Designing a nanobody against an isochorismatase-like protein

The target is an isochorismatase-like domain-containing protein from Bacillales: MIRKTALLIIDAQVGIIEGQLGPVFQPSTLVQTLKKVREDAYSKGIPVLYVQDADVGEVGSDDFAIHPEIAPLPSETVIQKLATDSFHGTDLHEKLQALGINHLVITGCKTEYCIDSACRKATTLGYDVTLVKDGHSTSDNQVLSAEQIIAHHNTCLHGLGNIEPFILVRESTEDIFAPTHDSYR

The starting binder is a nanobody, numbered sequentially along its chain: QVQLVESGGGSVQAGGSLRLSCAASGSTSSLLAMAWFRQAPGKGREGVAVILADGTKYDAVKGRFTISQDNAKNTLYLQMNSLKPEDTAMYYCAAGRRFSPHGYGVGGRSIDYWGQGTQVTVSS

The two are predicted to dock like this:
Amino acid sequence: MIRKTALLIIDAQVGIIEGQLGPVFQPSTLVQTLKKVREDAYSKGIPVLYVQDADVGEVGSDDFAIHPEIAPLPSETVIQKLATDSFHGTDLHEKLQALGINHLVITGCKTEYCIDSACRKATTLGYDVTLVKDGHSTSDNQVLSAEQIIAHHNTCLHGLGNIEPFILVRESTEDIFAPTHDSYR
Amino acid sequence: QVQLVESGGGSVQAGGSLRLSCAASGSTSSLLAMAWFRQAPGKGREGVAVILADGTKYDAVKGRFTISQDNAKNTLYLQMNSLKPEDTAMYYCAAGRRFSPHGYGVGGRSIDYWGQGTQVTVSS
């Protein structure tokens, strides 16, 4: 089966990554990984789409902006959302379908919120998912450290699916834009 | 259905302290988060501190401001220490029935209820 892949960068906004109310775990390392993954996508002709959460600063503010080191090209799709789920109330699914996409490589923030939601919803909508193991992050909460949350989600999401479509968790250093899902079916 | 009333604002010299209070009344059992926001002259409204129903706290002014809650009195507090002139702002109590994992520090679109605000002025 021919797979068409897109890279989805979710909520990689200054106000989340370097936010004053608590930056994500290892924010510089996350940005470097996202930058590398994006450059790999460009080298392979993989379309890159961004999602911004409109509840992260006022639109147009510095905090709302996608991190400058991974800023979208003028031609690239940027979708604004109000919900945790990147597909809810947006045209993300329609745009991905127009590109013929059936495999999503997912990165961004925050691991247990918008990343979790996007990974799970994508399988419900029929996408195979590759979650970039080192391409998402979050902050501590009352129960767990950010590092524990990241590791937990990498474990629990790996192999999670909705009958046919499912999630594989893969390192950024792998050939992540070449999906391996068919080897497990 | 929720009313929020702030108090405790005022003028203080740099290095001083203030404690802001926010009395909540009405259907408060449905709230998932309470927060303090501030707005300085010529600036947008920004989140200062958030407390979630599960006790998780976020704060933007580490080491100087502490958010706390007295559930028995339905009261939210902001203890402000080592105040600086840049802390001069109108401070708002805020509450929401929905959690926004990103939004309380940088925006308020998840906020359902706002107080009237209380002015804090820090002189040099």
């Amino acid at each position: 089966m021919i797979r068409k892949t897109a890279l989805l960068i979710i909520d990689a906004q200054v106000g989340i990554i370097e936010g004053q109310l608590g930056p994500v775990f290892q924010p510089s390392t996350l940005v470097q990984t996202l930058k590398k993954v994006r450059e790999d996508a460009y080298s392979k002709g993989i379309p890159v789409l961004y999602v911004q959460d409109a509840d992260v600063g006022e639109v147009g503010s510095d905090d709302f902006a996608i991190h400058p080191e991974i800023a979208p090209l003028p031609s690239e799709t940027v979708i604004q959302k109000l919900a945790t789920d990147s597909f809810h109330g947006t045209d993300l699914h329609e745009k991905l379908q127009a590109l013929g996409i059936n495999h999503l490589v997912i990165t961004g923030c925050k691991t247990e919120y918008c990343i979790d939601s996007a990974c799970r919803k994508a399988t419900t909508l029929g996408y195979d998912v590759t979650l970039v193991k080192d391409g998402h992050s979050t902050s501590d909460n009352q129960v767990l450290s950010a590092e524990q949350i990241i590791a937990h989600h990498n474990t629990c999401l790996h192999g999670l699916g909705n009958i046919e479509p499912f999630i594989l968790v893969r390192e950024s250093t792998e050939d992540i834009f070449a999906p391996t899902h068919d080897s497990y079916r | 259905q929720v009313q929020l009333v702030e108090s405790g604002g005022g003028s203080v010299q740099a290095g001083g302290s203030l404690r802001l209070s926010c009395a909540a009344s009405g259907s408060t059992s449905s709230l998932l988060a309470m927060a303090w926001f501030r707005q300085a002259p010529g600036k947008g409204r920004e989140g200062v501190a958030v407390i979630l129903a599960d006790g998780t706290k976020y704060d933007a002014v580490k080491g100087r401001f502490t958010i706390s809650q007295d559930n028995a009195k339905n009261t939210l507090y902001l203890q402000m220490n080592s105040l600086k002139p840049e802390d001069t702002a109108m401070y708002y109590c805020a509450a929401g029935r929905r959690f926004s994992p990103h939004g309380y520090g940088v925006g308020g679109r998840s906020i359902d209820y706002w107080g009237q605000g209380t002015q804090v002025t820090v002189s040099s």

Every structure and every change in binding described here is a computational prediction, unconfirmed by measurement.

1. The starting binder cannot be placed on the target with confidence, so its V50 and Y58 in CDR2 and R109 in CDR3 have no known partners. True or false: V50I+Y58F+R109P strengthens predicted binding? Result: False; predicted binding gets weaker. The mutations enlarge a hydrophobic side chain, remove a hydroxyl and exchange a positive charge for a rigid ring. This design has no reliable placement either, so contacts cannot explain the loss. The starting design stays.

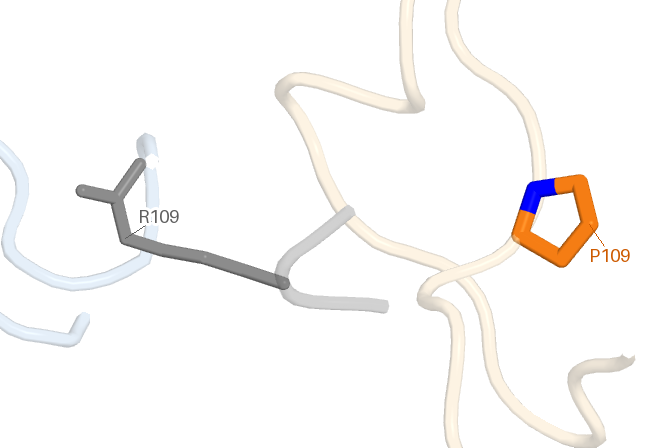
R109P, with the old binder laid onto the new pose and no target residue near enough to draw; in the close-ups, old side chains are gray, new ones orange and target residues blue. These views use one predicted model apiece and draw its polar contacts as dashes; a bond that most other predictions lack is treated as absent in the text.

2. Binder Y58 in CDR2 and P101 in CDR3 likewise have no dependable contacts. Is a colleague correct to expect Y58R+P101A to bind more poorly than the starting design? Result: No, predicted binding is comparable. Replacing an aromatic ring with a positive charge and freeing the backbone from a proline still leaves the binding position uncertain. Neither mutation is kept.

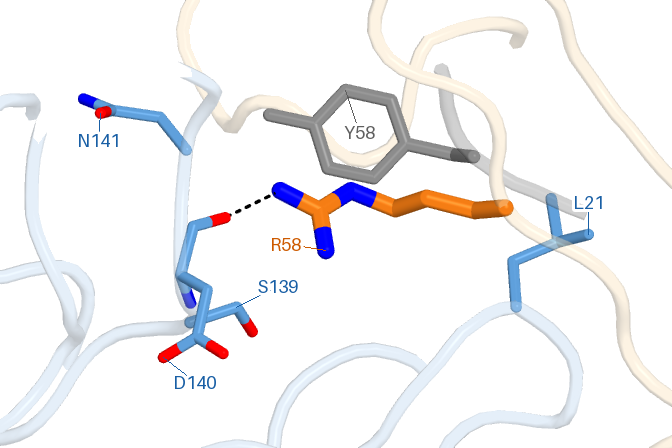
Y58R, shown with target L21, S139, D140 and N141.

3. How would D59Y+H102E+G107N+S110N change the interaction? Binder D59 is in CDR2 and the others are in CDR3, all without established partners. Result: It is predicted to weaken it. In effect, a negative charge moves from CDR2 to CDR3, and a flexible glycine is lost. With no trustworthy model of the complex, the cause remains open, and the starting design stands.

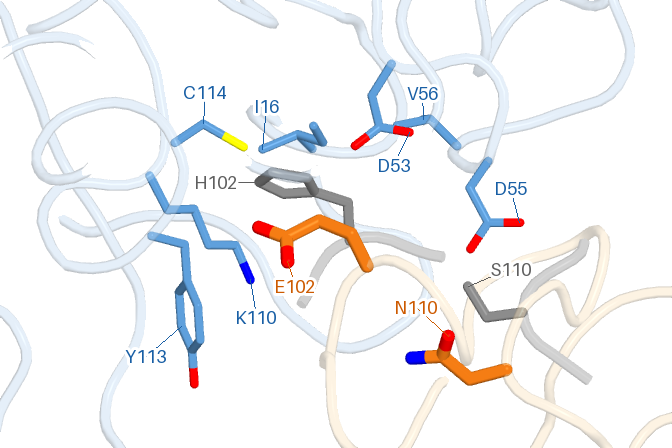
H102E and S110N, shown with target I16, D53, D55, V56, K110, Y113 and C114.

4. Would D54E+F99A+G103E+S110G be a gain or a loss? Binder D54 lies in CDR2 and the rest in CDR3, again with no contacts we can rely on. Result: A predicted loss. CDR3 gives up an aromatic ring and acquires an acid, but the binder still finds no convincing position, so no contact accounts for the outcome. The mutations are dropped.

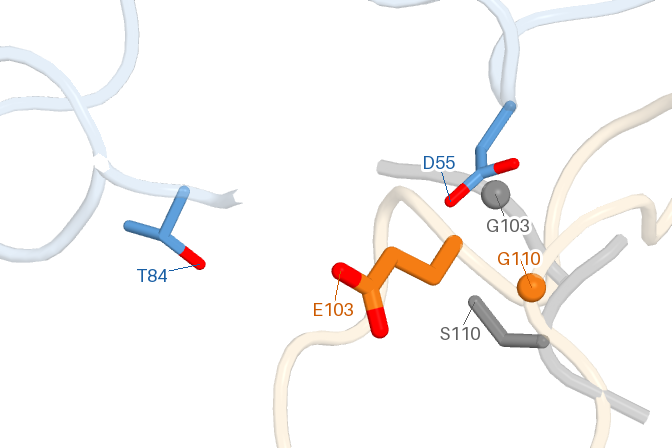
G103E and S110G, shown with target D55 and T84.

5. Binder G55 in CDR2 has no side chain and no known partner. True or false: G55F strengthens predicted binding? Result: True, predicted binding improves, and the binder now has a credible position on the target. Yet binder F55 makes no lasting contact, so its own interactions do not explain the gain. Replacing a flexible glycine may restrict the shapes CDR2 can take. G55F is carried forward as the best design so far.

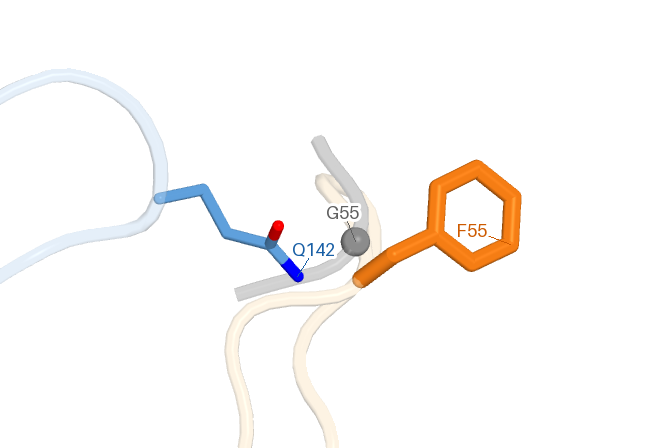
G55F, shown with target Q142.

6. In this design, binder D59 in CDR2 grazes target Q20 and L21. In CDR3, H102 hydrogen bonds to target D53 and packs against it and V56, Y104 has no lasting partner, and G105 brushes target L21. Would you agree with a colleague who expects D59A+H102Q+Y104I+G105S to bind more poorly? Result: Yes, the prediction sides with the colleague, and the placement becomes uncertain again. Losing the histidine is a plausible cause, since its flat ring offers both packing and hydrogen bonding, but the other mutations may contribute. None is kept.

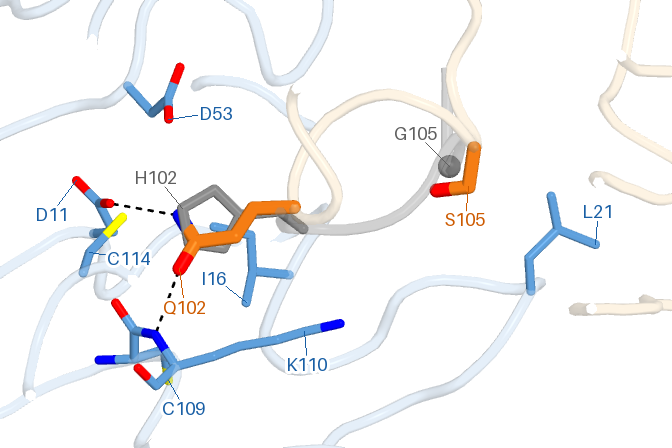
H102Q and G105S, shown with target D11, I16, L21, D53, C109, K110 and C114.

7. Binder F55 in CDR2 and S100 in CDR3 make no persistent contact, while S110 in CDR3 only skims target D55. How would F55V+S100P+S110N alter the interaction? Result: It would weaken it in the model, leaving no dependable placement. So little direct contact is at stake that loop shape may be the explanation: proline and branched valine both constrain the backbone. The G55F design remains the best so far.

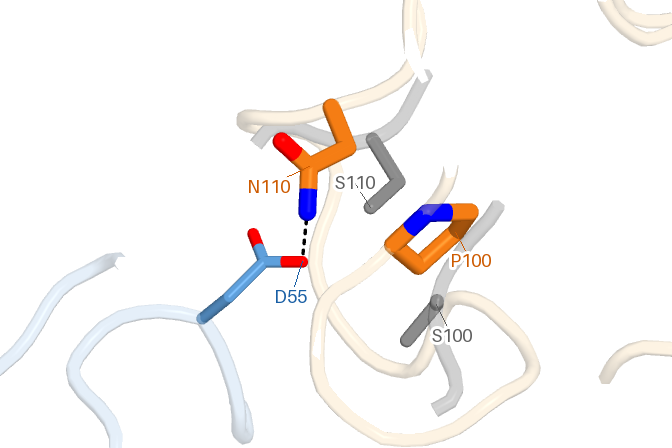
S110N and S100P, shown with target D55.

8. Binder F99 and P101, both in CDR3, rest against target Y113. Is F99Y+P101R a gain or a loss for binding? Result: A loss, by prediction, and the complex is no longer confidently modelled. Tyrosine adds only a hydroxyl, whereas arginine puts a long, charged chain in place of a compact ring. Crowding at binder position 101 is one possibility, though the two effects cannot be separated. Both mutations are discarded.

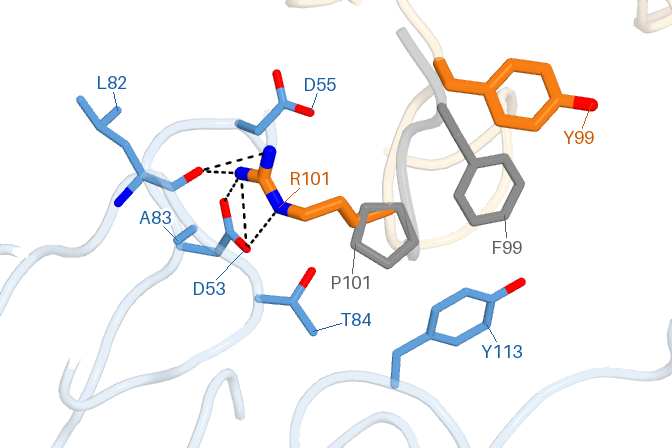
P101R and F99Y, shown with target D53, D55, L82, A83, T84 and Y113.

9. Further along CDR3, binder G108 lightly touches target D55, while R109 packs against target D55 and L82 and makes a backbone hydrogen bond to that aspartate. True or false: G108P+R109I strengthens predicted binding? Result: True, predicted binding improves, and the binder shifts on the target. Binder P108 lies against target D55, G57 and E58, and I109 packs against target A54 and D55, retaining the backbone bond. In the framework, K43 gains a salt bridge with target D62 and R45 a backbone hydrogen bond to target E58, although E46 approaches the like charge of target D63. Binder P101 leaves target Y113, and binder V106 loses its packing on target V56. A stiffer, nonpolar segment may fit this target loop more closely, and a backbone bond does not require arginine's charge. Both mutations join the best design so far.

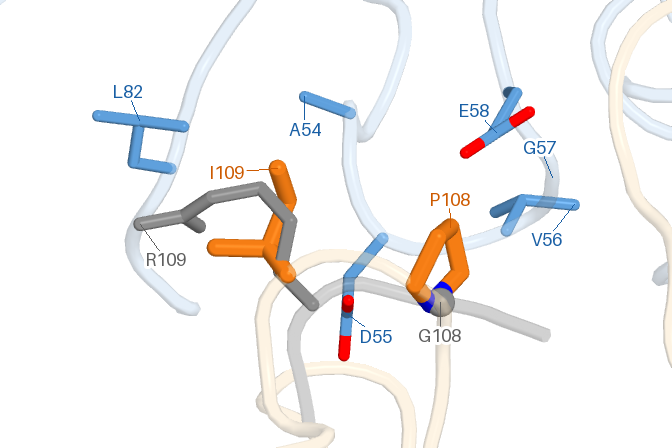
R109I and G108P, shown with target A54, D55, V56, G57, E58 and L82.

10. Within CDR3, binder P101 now packs against target D55, L82, A83 and T84, with a backbone hydrogen bond to T84. Binder G103 grazes target K110 and Y113, V106 grazes target D55, and G107 bonds to that aspartate through the backbone. Should we believe a colleague who expects P101N+G103R+V106L+G107V to bind more poorly? Result: Yes, predicted binding is far weaker, with no reliable placement. Both glycines give way to bulky residues and the valine grows, so the loop may no longer fit or bend as before. No single mutation can be blamed, and none is retained.

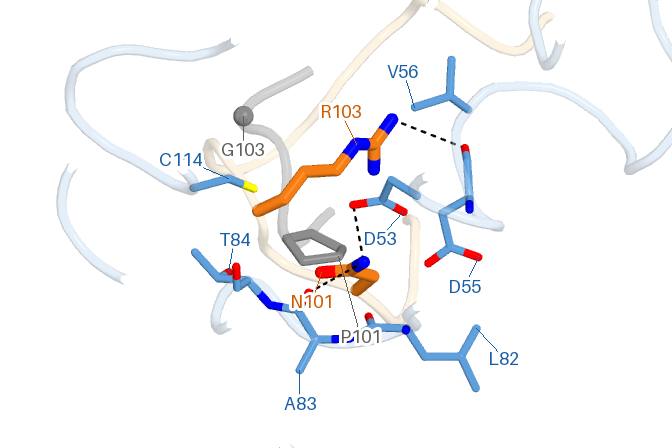
P101N and G103R, shown with target D53, D55, V56, L82, A83, T84 and C114.

11. Binder D54 in CDR2 hydrogen bonds to target Q142, and V106 in CDR3 sits in light contact with target D55. What would D54N+V106D do to the interaction? Result: It is predicted to weaken it greatly, and the binding position becomes uncertain. Asparagine can still hydrogen bond, but an aspartate at binder position 106 could be repelled by target D55. That is an inference, since both sites change together. The best design so far is unchanged.

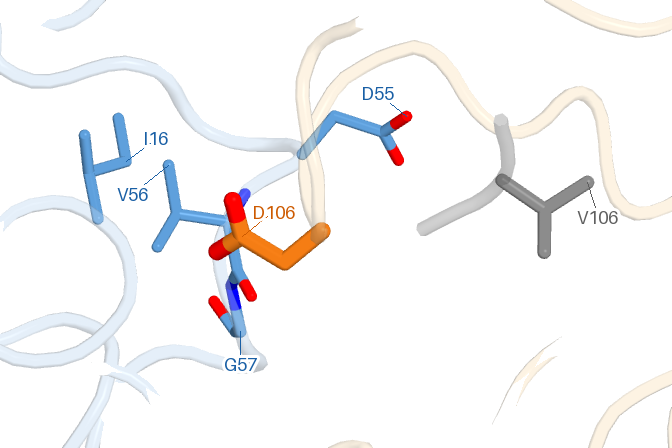
V106D, with the variant laid onto the earlier design's pose, shown with target I16, D55, V56 and G57.

12. Binder P108 in CDR3 nestles against target D55, G57 and E58. Would P108A be a gain or a loss? Result: A large predicted loss, with no convincing placement left. This lone mutation shows that the proline matters in this design. Alanine offers less packing surface and more backbone freedom, and either could undo the fit. The proline stays.

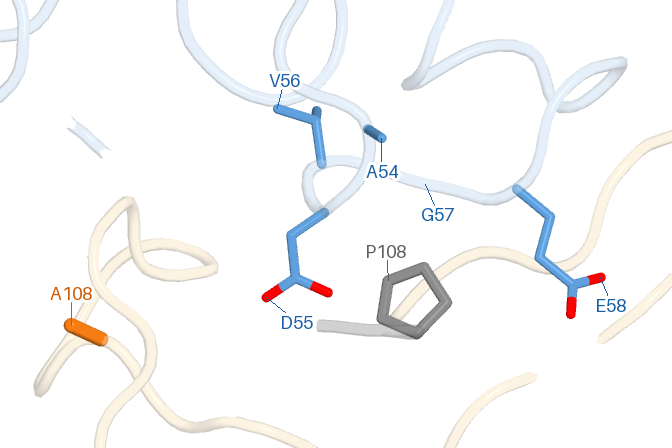
P108A, with the variant laid onto the earlier design's pose, shown with target A54, D55, V56, G57 and E58.

13. Return to binder D54, bonded to target Q142, and V106, brushing target D55. True or false: D54H+V106S strengthens predicted binding? Result: False; predicted binding gets much weaker, and the placement is again unreliable. Serine is neutral, so repulsion at position 106 cannot explain both this design and design 11. Each removes the binder's acid at 54 and its hydrophobic side chain at 106, suggesting that at least one of these matters. Both original residues are kept.

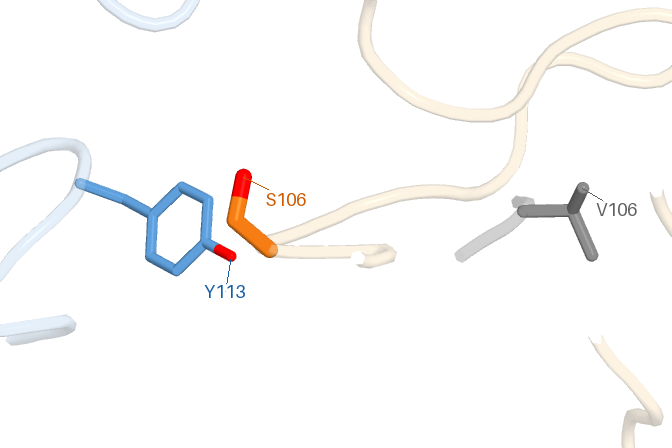
V106S, with the variant laid onto the earlier design's pose, shown with target Y113.

14. Binder A33 in CDR1, A53 in CDR2 and F99 in CDR3 currently have no lasting contacts. Binder P101 packs against target D55, L82, A83 and T84, with its backbone bond to T84. Is a colleague correct to expect A33Q+A53S+F99R+P101S to bind more poorly than the best design so far? Result: No, it is predicted to bind more strongly. Binder R99 hydrogen bonds to target Y113. Binder S101 hydrogen bonds to target D53, makes backbone bonds to target D55 and T84, and packs against target A83. Binder Q33 and S53 form no steady contacts. Elsewhere, framework R38 gains a hydrogen bond to target Q20, while binder V50 loses its packing on target L21 and G107 its backbone bond to target D55. Serine may supply a hydrogen bond donor where the larger arginine and asparagine fit less well, though no design tests this alone. All four mutations are carried forward.

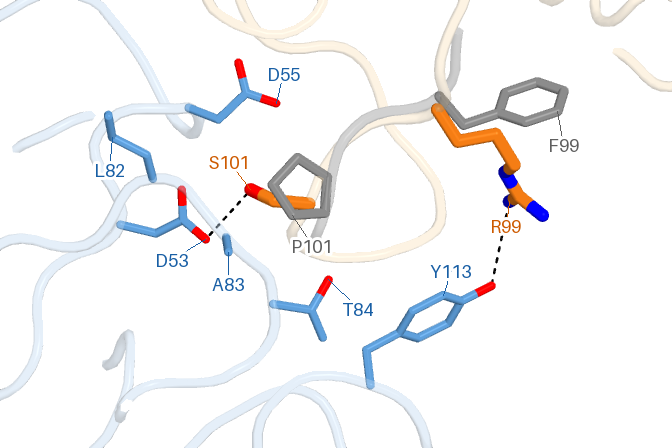
P101S and F99R, shown with target D53, D55, L82, A83, T84 and Y113.

15. Binder L32 in CDR1 and G96 in CDR3 have no steady partners, and G105 in CDR3 just reaches target L21. How would L32A+G96S+G105A change the interaction? Result: It is predicted to strengthen it. Binder A32 and S96 still lack steady partners, and A105 only brushes target L21, so the gains appear elsewhere. Binder Y58 hydrogen bonds to the backbone of target D140, H102 gains a backbone bond to target K110, and Y104 packs against target L21. Binder S100 loses a hydrogen bond to target D55, while S101 loses its backbone bond to that residue and its packing on target A83. The mutations may act together by adjusting loop shape, and all are kept.

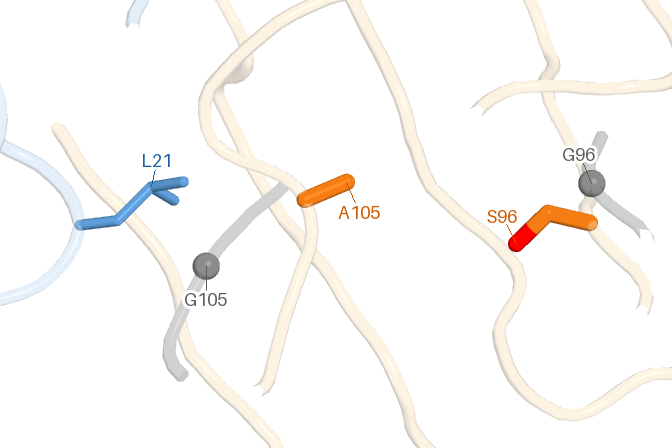
G105A and G96S, shown with target L21.

Design 15 is the best overall. It carries L32A+A33Q+A53S+G55F+G96S+F99R+P101S+G105A+G108P+R109I and is predicted to bind far better than the starting design, with moderate confidence in its modelled interface.

Its sequence is: QVQLVESGGGSVQAGGSLRLSCAASGSTSSLAQMAWFRQAPGKGREGVAVILSDFTKYDAVKGRFTISQDNAKNTLYLQMNSLKPEDTAMYYCAASRRRSSHGYAVGPISIDYWGQGTQVTVSS

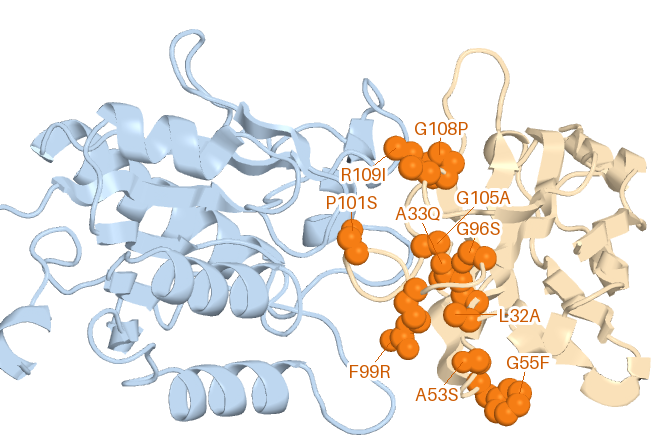
The whole final complex, with the target pale blue, the binder pale orange and the side chains that differ from the start as orange spheres.

What does this target want from a binder? The predictions favor a CDR3 that follows the target loop from A54 to E58. Binder V106, G107, I109 and S110 make backbone hydrogen bonds to target G57 or D55, and the nonpolar V106, P108 and I109 pack against that loop, with I109 also reaching target L82. Proline at 108 has the clearest individual support.

They also favor a histidine at binder position 102, bonded to target D11 and K110 and packed among target I16, D53 and C114. Beside it, a small polar S101 bonds to target D53 and T84, and a long donor, R99, reaches target Y113. The aromatic rings of binder Y58 and Y104 cover target L21, while binder T56 bonds to target Q142. From the framework, R45 forms a salt bridge with target E58, and E46 and A60 meet target Q20, though E46 remains near the like charge of target D63. Phenylalanine at binder position 55 helps, apparently indirectly.

The predictions argue against alanine at binder position 108. More tentatively, since these changes came in groups, they discourage replacing the binder's H102 or S110, putting long or bulky side chains at 101, 103 or 107, and removing D54 while making position 106 polar.